# Mutating a nanobody against a BTB domain-containing protein

The target is a BTB domain-containing protein from Agaricales.

Target sequence: MIIGFKMQPAAAAQYQDGKCKVLLMRRNLDSLTLHCLAWPKMSPVPSTLVYRHPRFFFQDGNVIFMVEGTLFKVHKFFFQRDSPIFNSMFTLPPPNNDGPEGEVEDNPILLEGFKATDFERFLSILYPLNFLNCDLTTADEWTSVLAISSMWDFASLRLLAIDKLSHITAAVDRIVLGKRFDLPHWVTPAYFELCTRGEPLNQDEGEKLGMADVIKIGQIRHQIRYVTNLNRHEDTIVTLVKEMFS

Starting nanobody: QLQLVESGGGLVQAGGSLRLSCTASGFYIGAGWFRQGPGKEREFVASILSGSGSTNYADSVKGRFTISRDNAKNTLYLQMNSLKSEDTAVYYCAAAVFVIPSRLRREEGYHYWGKGTRVTVSS

This is the structural model for those sequences.
Amino acid sequence: MIIGFKMQPAAAAQYQDGKCKVLLMRRNLDSLTLHCLAWPKMSPVPSTLVYRHPRFFFQDGNVIFMVEGTLFKVHKFFFQRDSPIFNSMFTLPPPNNDGPEGEVEDNPILLEGFKATDFERFLSILYPLNFLNCDLTTADEWTSVLAISSMWDFASLRLLAIDKLSHITAAVDRIVLGKRFDLPHWVTPAYFELCTRGEPLNQDEGEKLGMADVIKIGQIRHQIRYVTNLNRHEDTIVTLVKEMFS
Amino acid sequence: QLQLVESGGGLVQAGGSLRLSCTASGFYIGAGWFRQGPGKEREFVASILSGSGSTNYADSVKGRFTISRDNAKNTLYLQMNSLKSEDTAVYYCAAAVFVIPSRLRREEGYHYWGKGTRVTVSS
């Protein structure tokens, strides 16, 4: 049950066969309707509310995004300054009389395929509650920032997310994230850590890495512990890791 | 920097079928196919949204072409049936990392482009 579900009426999004029936500020619903004219027929506009985000809906904002039926009214400045993709888009005039997209609630810029929570986390870095304490503290939260900043080419925010994550992630997670976001300087040291630590991989770690990595880590762990005449200096073990996971 | 690689182009007789593929190196929210025929400007063919799966087609290809996506493989497809000589073109895959609904049928609605794959329909 969503408390405060009908917080504020908004200009209705264009609905497709009634699929955009319920919009939640903090809860995702299926059948999110696109504000689109491409569908074969116009659906009646339901009385269902399009919800404004309670934190990221600034009265002086000049751009409106929609994510999972939630409207975010924020400032183009950060997007134009820090993202070449958004800068290029915002400098183009609209091709007809429809006016610029994202200026009014009934024609927002749609961010389909993103969770509202991911976008909230990203925005919390641009609009911090205070400068002493970051809104985000967990690896999951900073991963949202890394993903969005990588997709939209926010280079400095991407570097910030990489830095924050480097201090709060375990070795297995650094391998997973390092491969996903092309951070090879995370991957080799994390494999080295797993190969040299006392404890073997547990089931959860193995499931995250996949069988190929589990076998390779096991092979190196065996070599450094049981093979006679192996030079076990750190640089030799690093070389084994680099060769095995190249 | 999202990379898109098309494949599946070739020579086909009129009335025949061909399936184009486009593999993406990263995440996107919307995708489409455009084409440029000899001596013509690039034109919209079809689009699909990753989340809703909503599709849109140019009038010239409706009922003959089908756009689809395999989310697990991050691969976009264009199934082209009942091909005509006027379908001869270089076909381009395009991807959007955010969506402007009024621009989904337009080049400026897309942020990354493939190099194209040639389709030739012989009579």

Every binding verdict here rests on predicted structures, so structures and outcomes alike are computed, not measured.

## R106V

Q: Binder R106 rests against target P95. Is predicted binding stronger or weaker with R106V?

A: Weaker, so the starting design remains the parent sequence. Valine makes no lasting target contact, probably because it is too short to reach the proline.

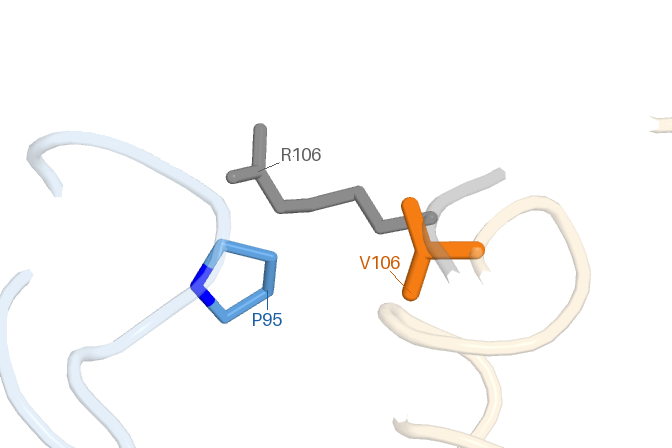
R106V beside target P95, with the old side chain gray, the new one orange and target residues blue. Only one of the repeated predictions is pictured each time, with dashes for its possible hydrogen bonds; the description keeps to bonds found in a majority of the models.

## I29L+V97P

Q: Binder I29 touches target E112 and F114, while binder V97 meets target I85, M151 and W152. Is I29L+V97P predicted to outperform the parent sequence?

A: No, it underperforms. Leucine adds target L111 and M151, but proline keeps only I85 and a backbone hydrogen bond to W152. Binder Q1, F98 and Y112 also lose contacts, so the losses may outweigh the gains.

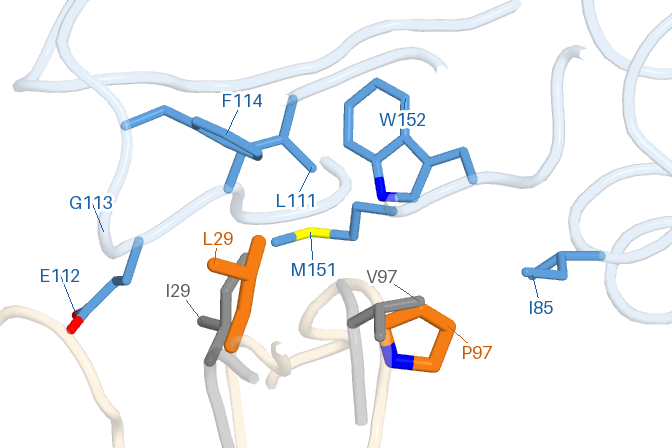
I29L+V97P near target I85, E112, F114, M151 and W152.

## V97L+S102Y

Q: Binder V97 sits against helical target residues, and binder S102 hydrogen-bonds to target E101. Should V97L+S102Y bind worse than the parent sequence?

A: Yes, far worse in the prediction, with no reliable placement on the target. Either larger side chain might crowd its site.

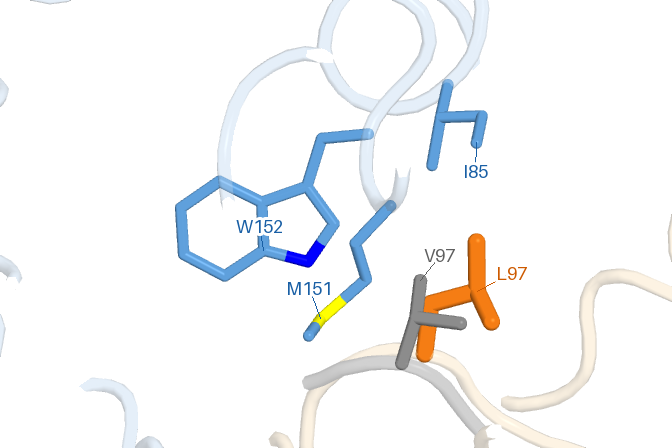
V97L beside target I85, M151 and W152.

## F98P+R103I

Q: Binder F98 nestles among target I85, F86, M89 and L111. Binder R103 touches target P95 and forms a salt bridge with target E101. Would F98P+R103I be a step backward?

A: Yes, predicted binding worsens sharply, and no dependable complex emerges. Removing the aromatic ring, the charge or both could be responsible.

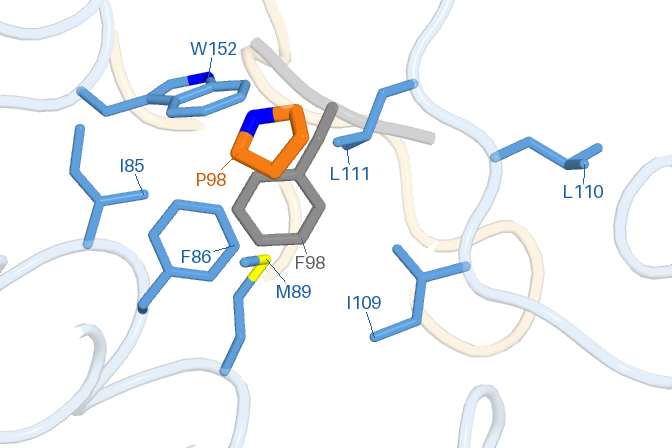
F98P among target I85, F86, M89 and L111.

## F27Q+Y112E

Q: Binder F27 contacts target M151, and binder Y112 contacts target I85. What is the net effect of F27Q+Y112E?

A: A large predicted loss, leaving the binder's position uncertain. Polar replacements probably cover these hydrophobic residues less well than rings do.

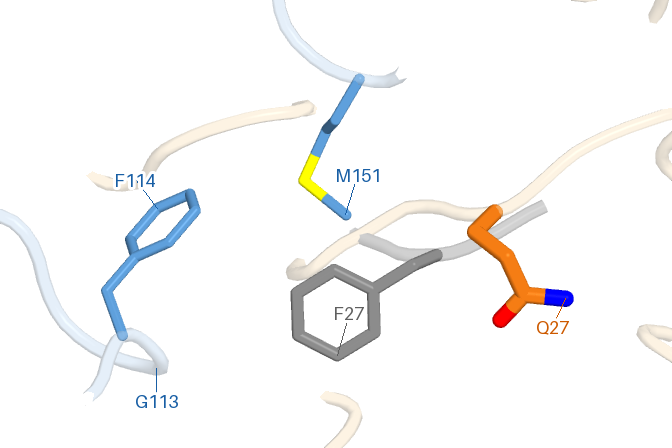
F27Q near target G113, F114 and M151.

## E108I

Q: Binder E108 lies against target L92. Does E108I make modelled binding stronger or weaker?

A: Much weaker, with no trustworthy docking arrangement. Isoleucine would seem to suit a leucine neighbor, so the contacts do not explain this.

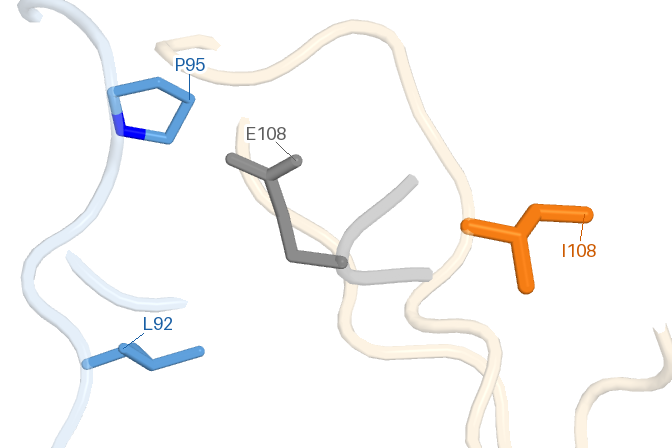
E108I overlaid on the parent's pose, beside target L92 and P95.

## P101K+R103Y

Q: Binder P101 touches target L110, and binder R103 engages target P95 and E101. Is it correct that P101K+R103Y outperforms the parent sequence?

A: Correct, it is predicted to bind better and becomes the parent sequence. Lysine makes a backbone hydrogen bond to target E101, while tyrosine lies against target L92 and P95 and hydrogen-bonds to the P93 backbone. Binder S102 also gains contacts along this loop. That closer fit apparently outweighs losing the salt bridge and contacts with target L110 and L111.

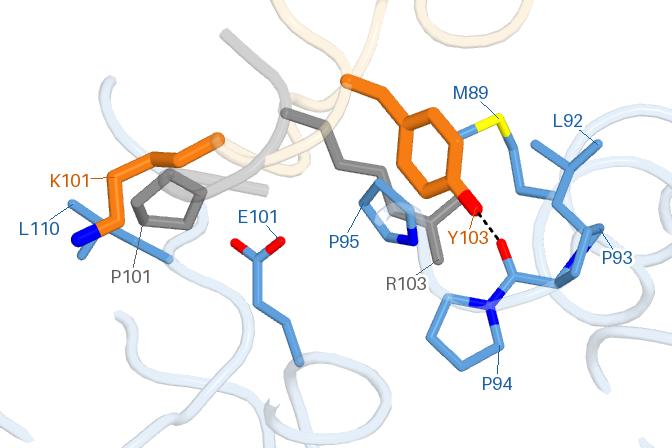
P101K+R103Y near target L92, P93, P95, E101 and L110.

## F98Y

Q: Binder F98 now touches target I85, F86 and M89. Should we expect F98Y to bind worse than the parent sequence?

A: Yes, it is predicted to be worse. Tyrosine keeps those neighbors and hydrogen-bonds to the target I85 backbone, but the binder shifts. Accommodating the hydroxyl may disturb the wider fit.

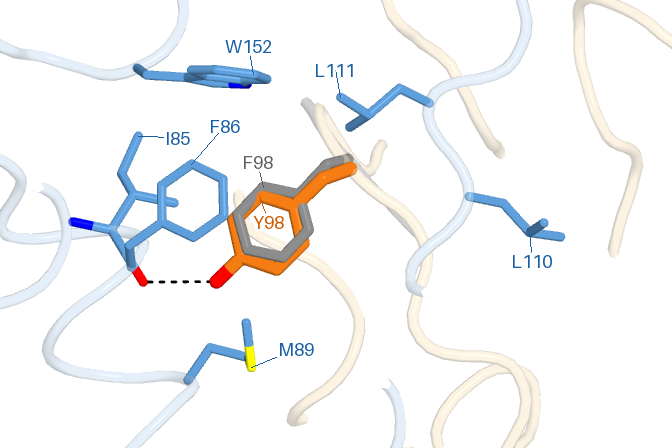
F98Y among target I85, F86 and M89.

## I100Q+S102E

Q: Binder I100 contacts target M89 and E101, while binder S102 touches target P95 and hydrogen-bonds to E101. Would I100Q+S102E be a step backward?

A: Yes, a large one in predicted binding, with no convincing bound structure. The new glutamate may repel target E101, and glutamine may sacrifice hydrophobic packing.

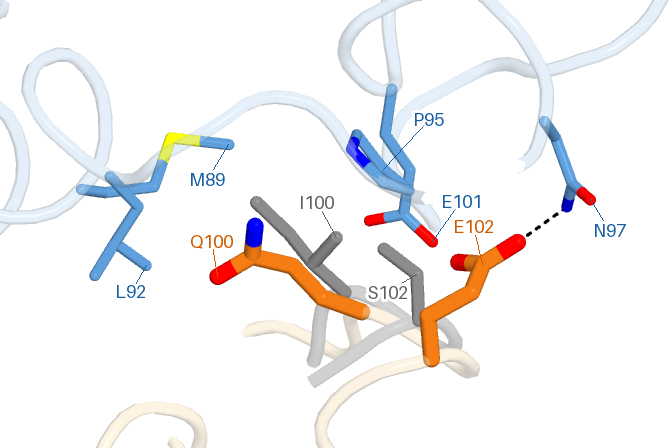
I100Q+S102E near target M89, P95 and E101.

## K101P

Q: Binder K101 makes a backbone hydrogen bond to target E101. What is the net effect of reverting it with K101P?

A: A net loss in predicted binding. Proline touches target E101 and L110 but loses the hydrogen bond, plausibly because it lacks a backbone NH.

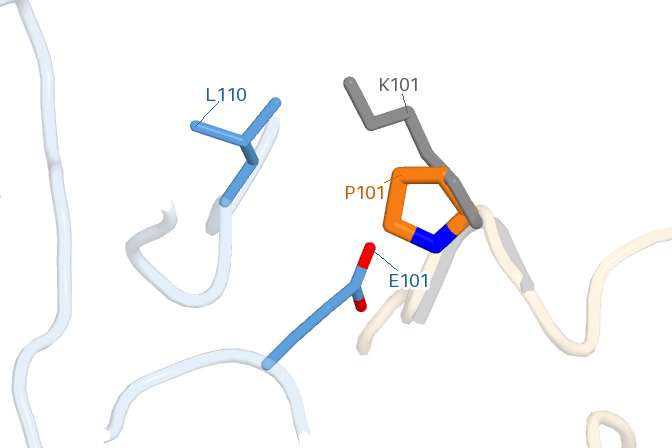
K101P beside target E101 and L110.

## E108W

Q: Binder E108 still leans on target L92. Which word fits the predicted binding of E108W, stronger or weaker?

A: Weaker, by a wide margin, and the binder cannot be placed reliably. Both hydrophobic replacements fare badly, suggesting that charge or polarity matters here in a way the contacts do not reveal.

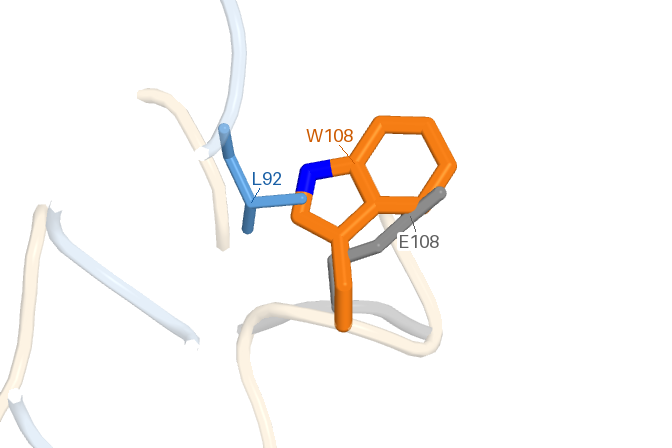
E108W beside target L92.

## L49K+G51Y

Q: Binder L49 and G51 only graze target E112. Does L49K+G51Y outperform the parent sequence?

A: Yes, predicted binding improves, and both mutations are carried forward. Tyrosine settles against target E112 and G113, though binder S52 loses a backbone hydrogen bond to E112. Lysine makes little contact but may complement that glutamate's charge. Neither mutation can be credited alone.

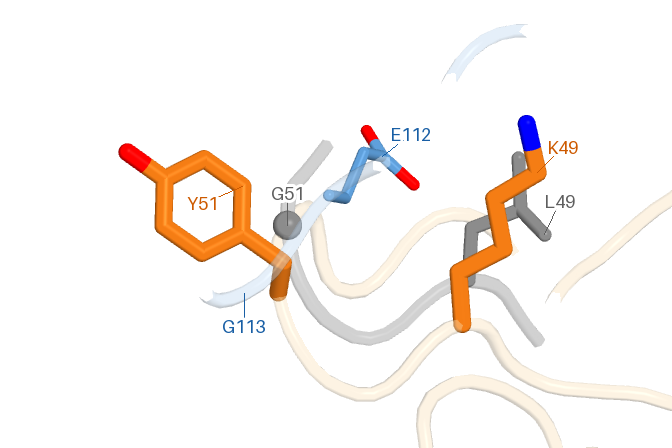
L49K+G51Y beside target E112 and G113.

## I29R

Q: Binder I29 rests on target E112. Should I29R bind worse than the parent sequence?

A: No, it is expected to bind better and is kept. Arginine hydrogen-bonds to the target G113 backbone and lies against G113, F114 and M151, although binder I100 loses contact with target E101. A long chain with a polar tip probably allows both packing and bonding.

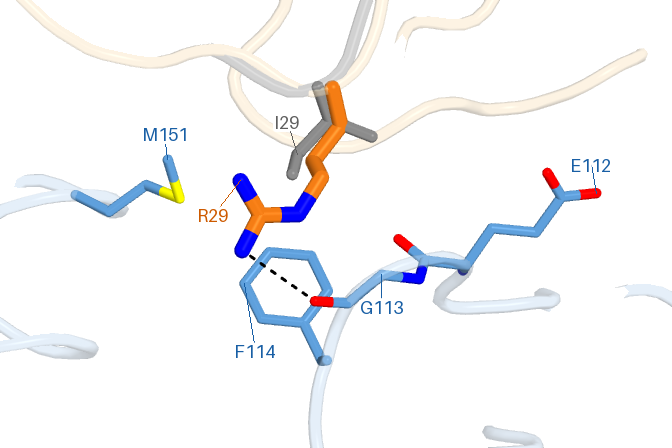
I29R among target E112, G113, F114 and M151.

## Y103R

Q: Binder Y103 covers target L92 and P95 and hydrogen-bonds to the P93 backbone. Would Y103R be a step backward?

A: Yes, modelled binding worsens. Arginine keeps target P95 and restores the salt bridge to target E101. Some contacts appear elsewhere, but binder I100, K101 and S102 each give up an interaction. The ring seems to suit this proline-rich loop better than a charge does.

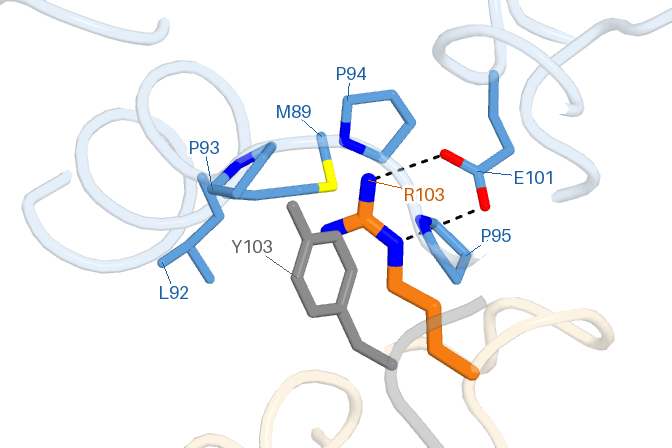
Y103R near target L92, P93, P95 and E101.

## R29I+Y51D

Q: Binder R29 engages target G113, F114 and M151, while binder Y51 covers target E112 and G113. What is the net effect of R29I+Y51D?

A: A predicted loss. Isoleucine retains only target F114, and aspartate merely brushes E112 and G113. Undoing the arginine's gain probably contributes, and aspartate may also repel target E112.

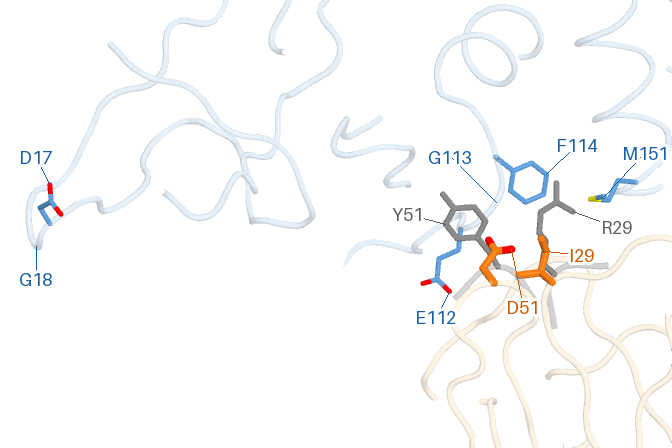
R29I+Y51D near target E112, G113, F114 and M151.

## V97M+S102G

Q: Binder V97 contacts target I85, M151 and W152, and binder S102 holds target P95 and E101. Is V97M+S102G stronger or weaker?

A: Far weaker by prediction, with no credible bound arrangement. Methionine may be too long, while glycine removes a hydrogen-bonding hydroxyl and may loosen the binder's loop.

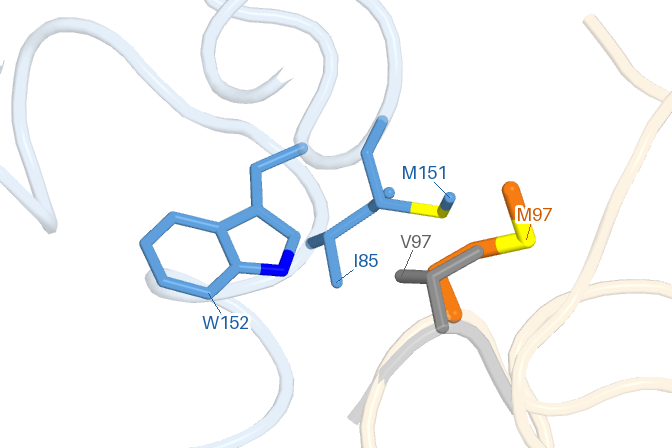
V97M beside target I85, M151 and W152.

## What this target wants from a binder

The best design carries I29R+L49K+G51Y+P101K+R103Y, numbered sequentially rather than by an antibody scheme, and is predicted to bind far better than the start.

Final sequence: QLQLVESGGGLVQAGGSLRLSCTASGFYRGAGWFRQGPGKEREFVASIKSYSGSTNYADSVKGRFTISRDNAKNTLYLQMNSLKSEDTAVYYCAAAVFVIKSYLRREEGYHYWGKGTRVTVSS

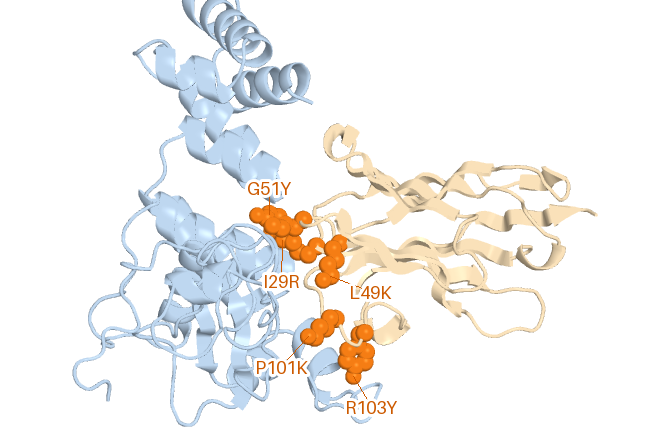
The final complex, with the target pale blue, the binder pale orange and mutated side chains as orange spheres.

The predictions favor a hydrophobic center of binder V97, F98 and I100, covering target I85, F86, M89, I109, M151 and W152. Along the target loop from L92 to E101, they favor a backbone free to hydrogen-bond at binder position 101, a small hydroxyl-bearing serine at 102 and tyrosine at 103.

Near target E112 to F114, they prefer binder R29 and the pairing of K49 with Y51. In the final model, that lysine forms a salt bridge with target E112.

They disfavor valine at binder position 106, hydrophobic replacements at 108, tyrosine at 98 and proline at 101. Enlarging binder V97, replacing S102, making F27 and Y112 polar, or placing acids beside the target's glutamates also looks risky, though those changes occur only in double mutants.